# Mutating a minibinder against human lipoyl synthase

The target is the radical SAM core domain of human mitochondrial lipoyl synthase.

Target sequence: EYATATATIMLMGDTCTRGCRFCSVKTARNPPPLDASEPYNTAKAIAEWGLDYVVLTSVDRDDMPDGGAEHIAKTVSYLKERNPKILVECLTPDFRGDLKAIEKVALSGLDVYAHNVETVPELQSKVRDPRANFDQSLRVLKHAKKVQPDVISKTSIMLGLGENDEQVYATMKALREADVDCLTLGQYMQPTRRHLKVEEYITPEKFKYWEKVGNELGFH

Starting binder: MKIETKNAIIEIDEETKKLVKVYNKNGKLFVDLERGISTVETVKELEELQDAILDAYDLVEKYGLDKMSHIKLEMIRRFLGPGSNDIFLQ

Structure prediction before any mutation:
Amino acid sequence: EYATATATIMLMGDTCTRGCRFCSVKTARNPPPLDASEPYNTAKAIAEWGLDYVVLTSVDRDDMPDGGAEHIAKTVSYLKERNPKILVECLTPDFRGDLKAIEKVALSGLDVYAHNVETVPELQSKVRDPRANFDQSLRVLKHAKKVQPDVISKTSIMLGLGENDEQVYATMKALREADVDCLTLGQYMQPTRRHLKVEEYITPEKFKYWEKVGNELGFH
Amino acid sequence: MKIETKNAIIEIDEETKKLVKVYNKNGKLFVDLERGISTVETVKELEELQDAILDAYDLVEKYGLDKMSHIKLEMIRRFLGPGSNDIFLQ
Repeated sequence: EYATATATIMLMGDTCTRGCRFCSVKTARNPPPLDASEPYNTAKAIAEWGLDYVVLTSVDRDDMPDGGAEHIAKTVSYLKERNPKILVECLTPDFRGDLKAIEKVALSGLDVYAHNVETVPELQSKVRDPRANFDQSLRVLKHAKKVQPDVISKTSIMLGLGENDEQVYATMKALREADVDCLTLGQYMQPTRRHLKVEEYITPEKFKYWEKVGNELGFH
Repeated sequence: MKIETKNAIIEIDEETKKLVKVYNKNGKLFVDLERGISTVETVKELEELQDAILDAYDLVEKYGLDKMSHIKLEMIRRFLGPGSNDIFLQ
């Protein structure tokens, strides 16, 4: 096995409080309570695995006052305590724009603050849960960077949901204006026939085009 | 254990109830869930992958596979195109 020692770990269970139309994760208003020992146990396991890079991801927990921010931050702190050299990316919910929640995670010692905008502004209401929107997500990324300037801010967009080139370009510009460092573009794939239809399969040449545009705009 | 579906050949671990690999019908590896690797190179293969992904999700549900398998598939799904550069390993 000659791969980079990287792993993605889901925190806070497998049930989301939101029902985005692109996502097959289970949805419930009242997911099971958090496991208070999870941050410690996760950090211990990761340290035992000898990983160089970890992505901590989570479902939306709107049922919690801080959206799970303390839980995430504790996990990062324990990871860094056990291995100060480990690189930690957190793929965060929008925390409903709660600045205190964002700050708690941003100041936890993580290296990459990730939050996905998912699609262009024009398609947000069609693709994402009604509680999510582009401006809120942009404020999350912007605030995380404001509070912790050393953190790398990262987002992703799924293509093929009906957007046009002008919308994608405008979105990329808006992300750079918010000082977002990294953007990932991917192909939307339908998980079940009940989820959003794939409107377009994006060619490798088009992905290369967007990569070039992204480099010109200053994405890392 | 390999299971042949309408659009894919899907490898699972019966003992752990984990989804392991997804292949097209010709045996080309499309997805390795342990390594987070995708090898789709053309639009035609992308269309085949879409059909295979639908089969993989159906299998996860039908066979009651591990919750983590569903989560891994959901996370990797976003990055299974020829332009995707983020690959997750577990």

All structures and binding outcomes here are computational predictions, and none has been measured.

## The two helices

Problem: Is the binder variant Q50Y+H70S expected to bind less well than the starting design?

Solution: Yes, weaker binding is predicted. In binder helix 1, Q50 lies against target M189, Q190 and Y201 and hydrogen-bonds to the Q190 backbone. In helix 2, H70 hydrogen-bonds to target S24. The candidate cannot be placed reliably, so lost hydrogen bonds are only a possible cause. The start remains the reference, the best design so far.

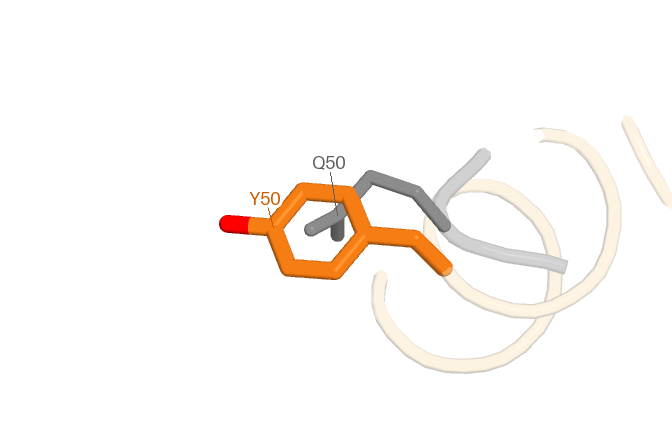
Q50Y, old side chain gray and new orange, with no target residue (blue elsewhere) near enough to draw. Here and below, any dashes link polar atoms that lie close in one sampled model; only those that persist from model to model count as bonds in the text.

Problem: Hypothetically, would E74V make binding worse or better?

Solution: Far better, by prediction. Binder E74 touches target C23 and hydrogen-bonds to S24, whereas the valine, in a shifted pose, sits against target M189 and P191. Binder I53 and L54 gain contacts with target P191 and R193, respectively. Nonpolar packing plausibly outweighs the lost polar contacts, including binder K67's salt bridge to target D14. This candidate becomes the reference.

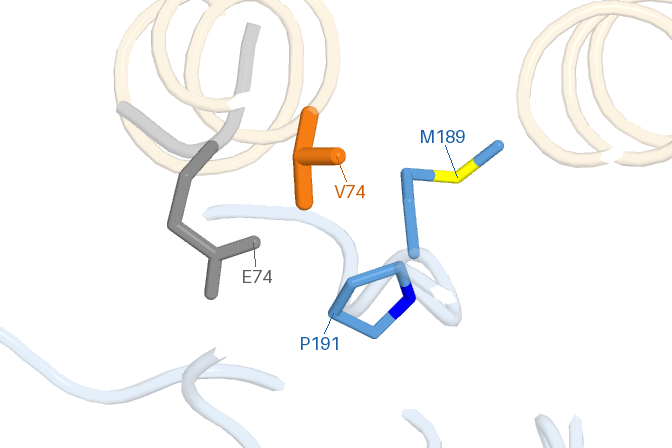
E74V with target M189 and P191.

Problem: Would L54D+I87Y be a gain or a loss for binding?

Solution: A large predicted loss, with no dependable pose. Binder L54 rests on target T192 and R193, while binder I87 has no stable partner. A short, charged aspartate may forfeit the leucine's packing, although the tyrosine could share the blame. Neither mutation is kept.

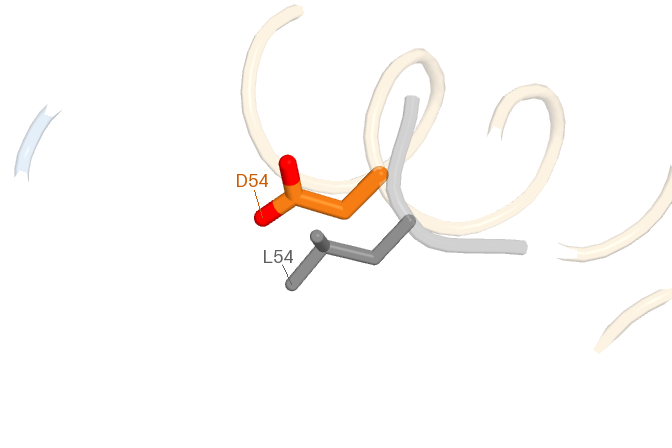
L54D, with no target residue close enough to show.

Problem: What happens to affinity when L46A is introduced?

Solution: Predicted affinity holds steady. In helix 1, L46 touches target Q187 and Y201; alanine keeps only Y201. The pose shifts, adding a salt bridge from binder R35 to target E1. The leucine's bulk appears dispensable, but the reference stands.

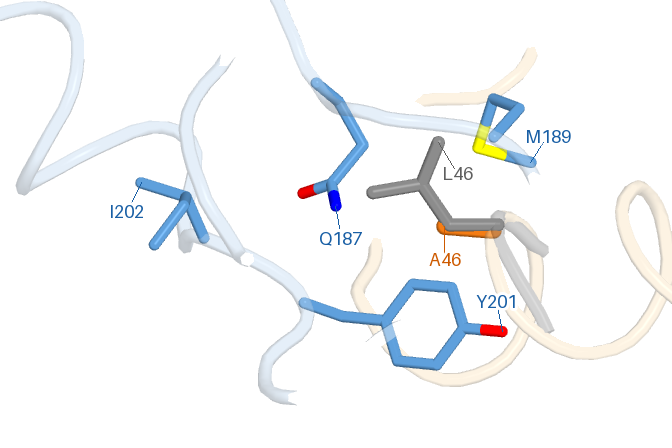
L46A with target Q187, M189, Y201 and I202.

## The helices and the C-terminal tail

Problem: Is L49W+G81K+I87H predicted to bind less well than the reference?

Solution: No, comparable binding is expected. Binder position 49 meets target M189 as either leucine or tryptophan, so the larger ring finds no new partner. In the tail, where neither original residue holds a contact, K81 grazes target H220, and H87 touches target L91 and hydrogen-bonds to N116. Losses in the shifted pose, including binder R77's backbone hydrogen bond to target Q187, may offset these additions. Nothing carries forward.

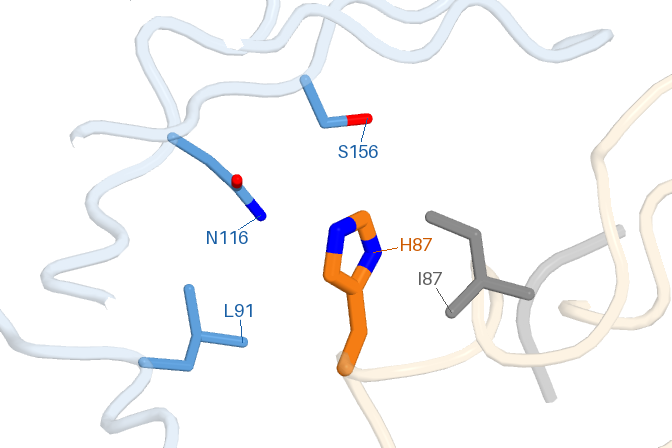
I87H with target L91, N116 and S156.

Problem: Would V43I+D58E make this binder worse or better?

Solution: Neither, according to the prediction. Both helix 1 mutations preserve chemistry and partners: isoleucine covers target Y201 and T203 as valine does, and glutamate keeps aspartate's salt bridge to target R193. The reference is unchanged.

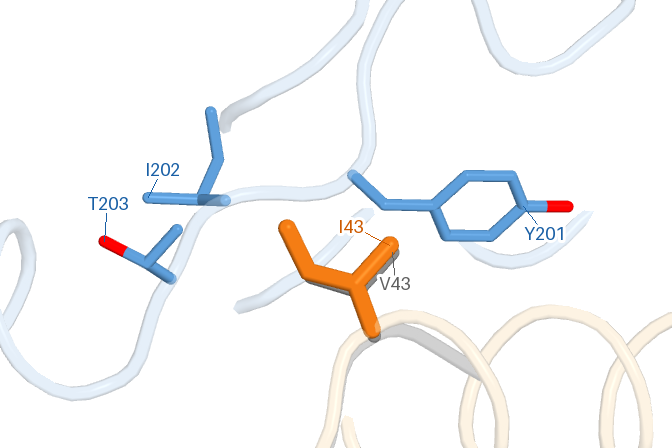
V43I with target Y201, I202 and T203.

Problem: Is L46A+Y57W+S84H a gain or a loss for binding?

Solution: A slight computed gain. Binder A46 again keeps target Y201 and gives up Q187. Binder W57 leans on target T192 as the tyrosine does, and tail position 84 stays without a lasting contact. Since L46A alone is neutral, the broader aromatic ring may help, but the contacts do not settle the cause. All three mutations enter the reference.

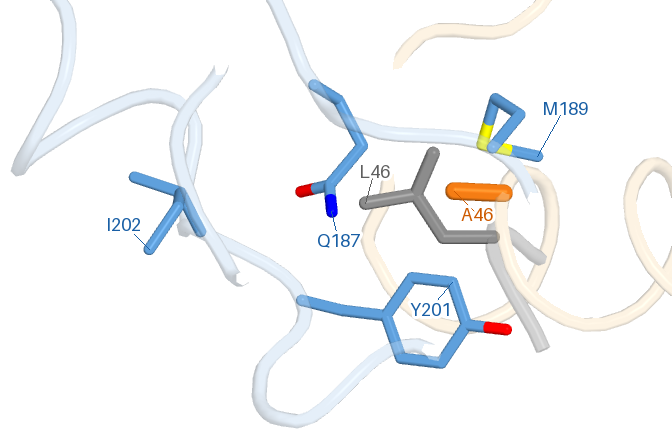
L46A in this candidate, with target Q187, M189, Y201 and I202.

Problem: What happens to affinity with R77A+F79R?

Solution: Predicted affinity rises. Binder R77 lies against target M189, which alanine only skims. Binder F79 brushes target N116 and T184, whereas arginine there has no steady partner. As the pose shifts, target M189 loses binder V74 and gains binder R78. Trimming position 77 may make room for its neighbor, and arginine may suit an exposed position 79, but neither effect is isolated. The reference takes both mutations.

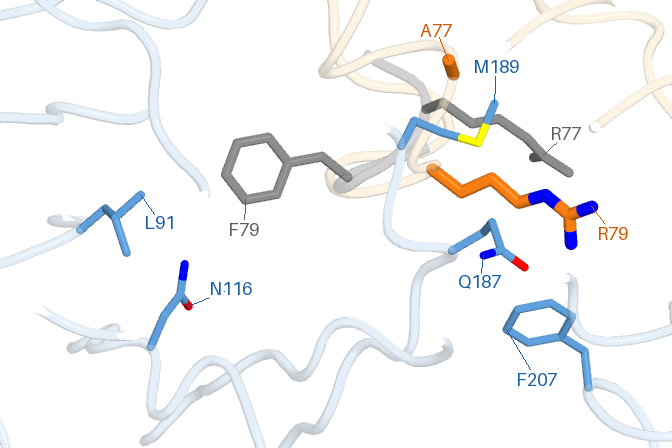
R77A+F79R with target L91, N116, Q187, M189 and F207.

Problem: Is W57L+L89M expected to bind less well than the reference?

Solution: Yes, far weaker binding is predicted, and no trustworthy pose emerges. In the reference, binder W57 covers target T192, while tail residue L89 has no regular contact. Losing the aromatic surface is therefore the likelier cause, though it is not tested alone. The candidate is set aside.

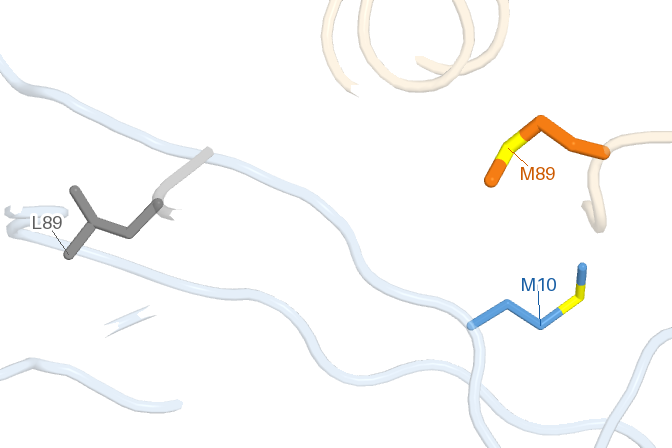
L89M with target M10.

## The loops and the end of helix 2

Problem: Hypothetically, would H84K+I87N make binding worse or better?

Solution: Neither better nor worse, as modelled. Binder position 84 still holds no contact, and position 87 trades a glancing touch on target T8 for packing against L91. The shifted pose adds a hydrogen bond from binder D86 to target Y2, without evident benefit. The reference stays.

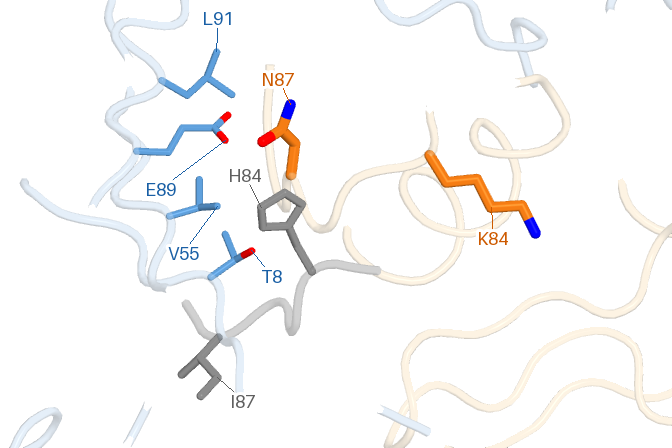
H84K+I87N with target T8, V55, E89 and L91.

Problem: Would A77M+D86H+F88D be a gain or a loss?

Solution: A predicted loss. Binder M77 presses on target M189 more fully than alanine and forms a backbone hydrogen bond with target Q187, while binder R78 loses its own bond and packing there. In the tail, H86 gives up the aspartate's faint contact with target T8. Binder D88 hydrogen-bonds to target T6 and T8, where phenylalanine only grazes T8. Binder L54 also leaves target R193. A long side chain at 77 may compete with binder R78, consistent with the R77A candidate, but the tail mutations could contribute. None is kept.

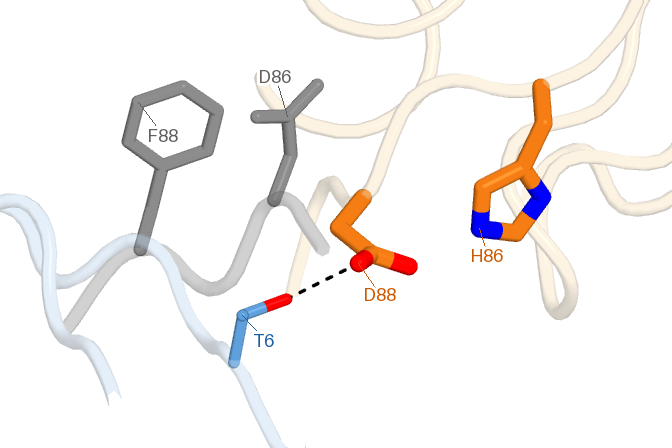
D86H+F88D with target T6.

Problem: What happens to affinity when E41M is introduced?

Solution: Computed affinity holds steady. Charged or nonpolar, this binder loop residue hardly reaches target P204, which may explain the indifference. The pose shifts and binder L89 meets target A3 and A5, but the reference is retained.

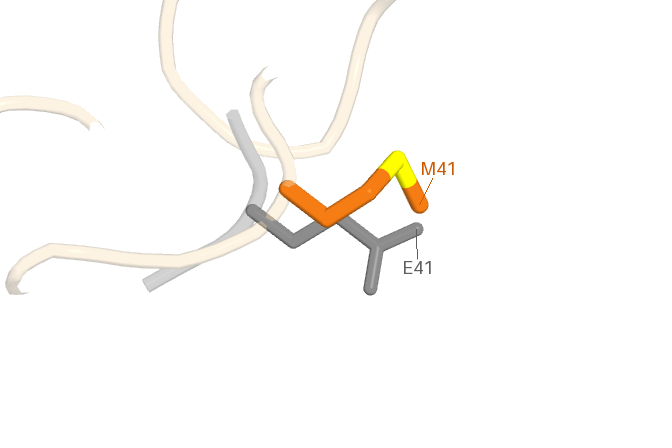
E41M, with no target residue within drawing range.

Problem: Is the L89K candidate predicted to bind less well than the reference?

Solution: No, similar binding is expected. The lysine reaches target A7 where leucine has no settled contact, and binder N85 hydrogen-bonds to target T6 in the shifted pose. Pinning down a flexible tail may cost about what such contacts return. The mutation is not kept.

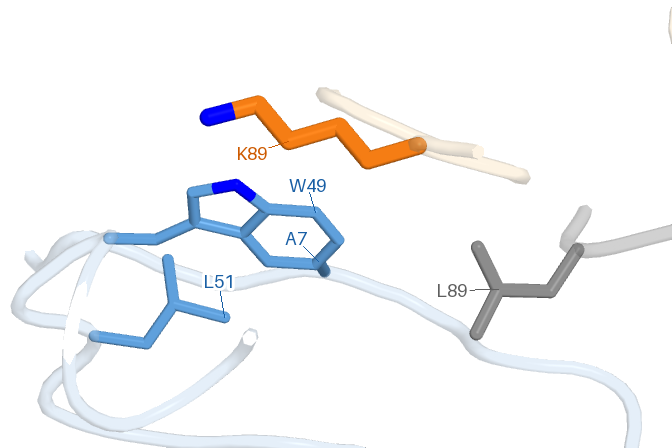
L89K with target A7, W49 and L51.

Problem: Would I87P make this binder worse or better at binding?

Solution: Neither, by prediction. Isoleucine skims target T8, while proline settles against target C182 and the pose shifts to bring binder D86 and F88 onto target Y53. Proline restricts the backbone, yet fares like the histidine and asparagine candidates, suggesting that no particular contact here matters much. The reference stands.

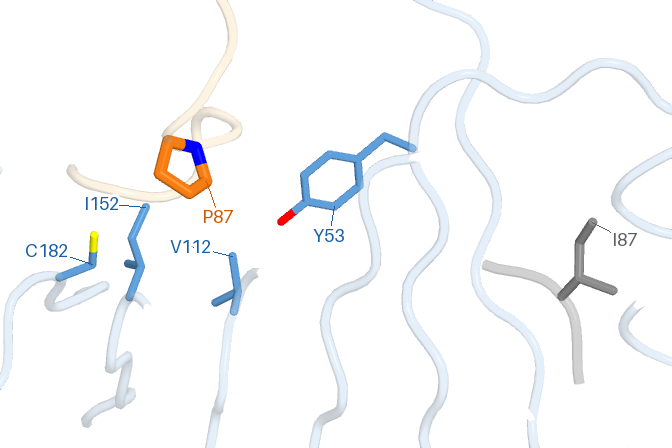
I87P with target Y53, V112, I152 and C182.

## The whole interface

The best design overall carries L46A+Y57W+E74V+R77A+F79R+S84H. Its interface is confidently modelled, and it is predicted to bind far better than the start.

Final binder: MKIETKNAIIEIDEETKKLVKVYNKNGKLFVDLERGISTVETVKEAEELQDAILDAWDLVEKYGLDKMSHIKLVMIARRLGPGHNDIFLQ

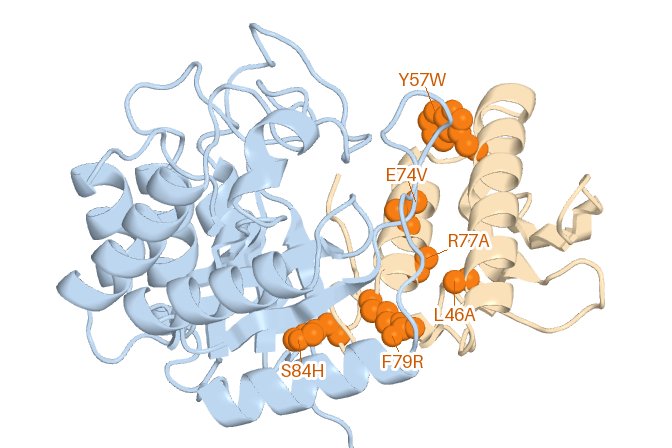
The final complex, target pale blue and binder pale orange, with side chains that differ from the start as orange spheres.

The predictions favor a binder that covers the target's Q187 to R193 stretch and nearby Y201. On helix 1, that means nonpolar side chains at 43, 49, 53 and 54, an aromatic at 57 against target T192, and an acid at 58 for target R193. Glutamine at binder position 50 supplies a hydrogen bond to the target's Q190 backbone, and alanine suffices at 46.

On helix 2, the clearest preference is for small, nonpolar valine over glutamate at 74, beside target P191. Binder R78 lies along target M158 and Q187 to M189 and hydrogen-bonds to the backbones of target F22, Q187 and M189, apparently helped by a small neighbor at 77.

The predictions discourage binder Q50Y with H70S, aspartate at 54, leucine at 57 and a long side chain at 77, although each warning comes from combined mutations. Extra contacts from the far end of the tail bring no evident predicted gain.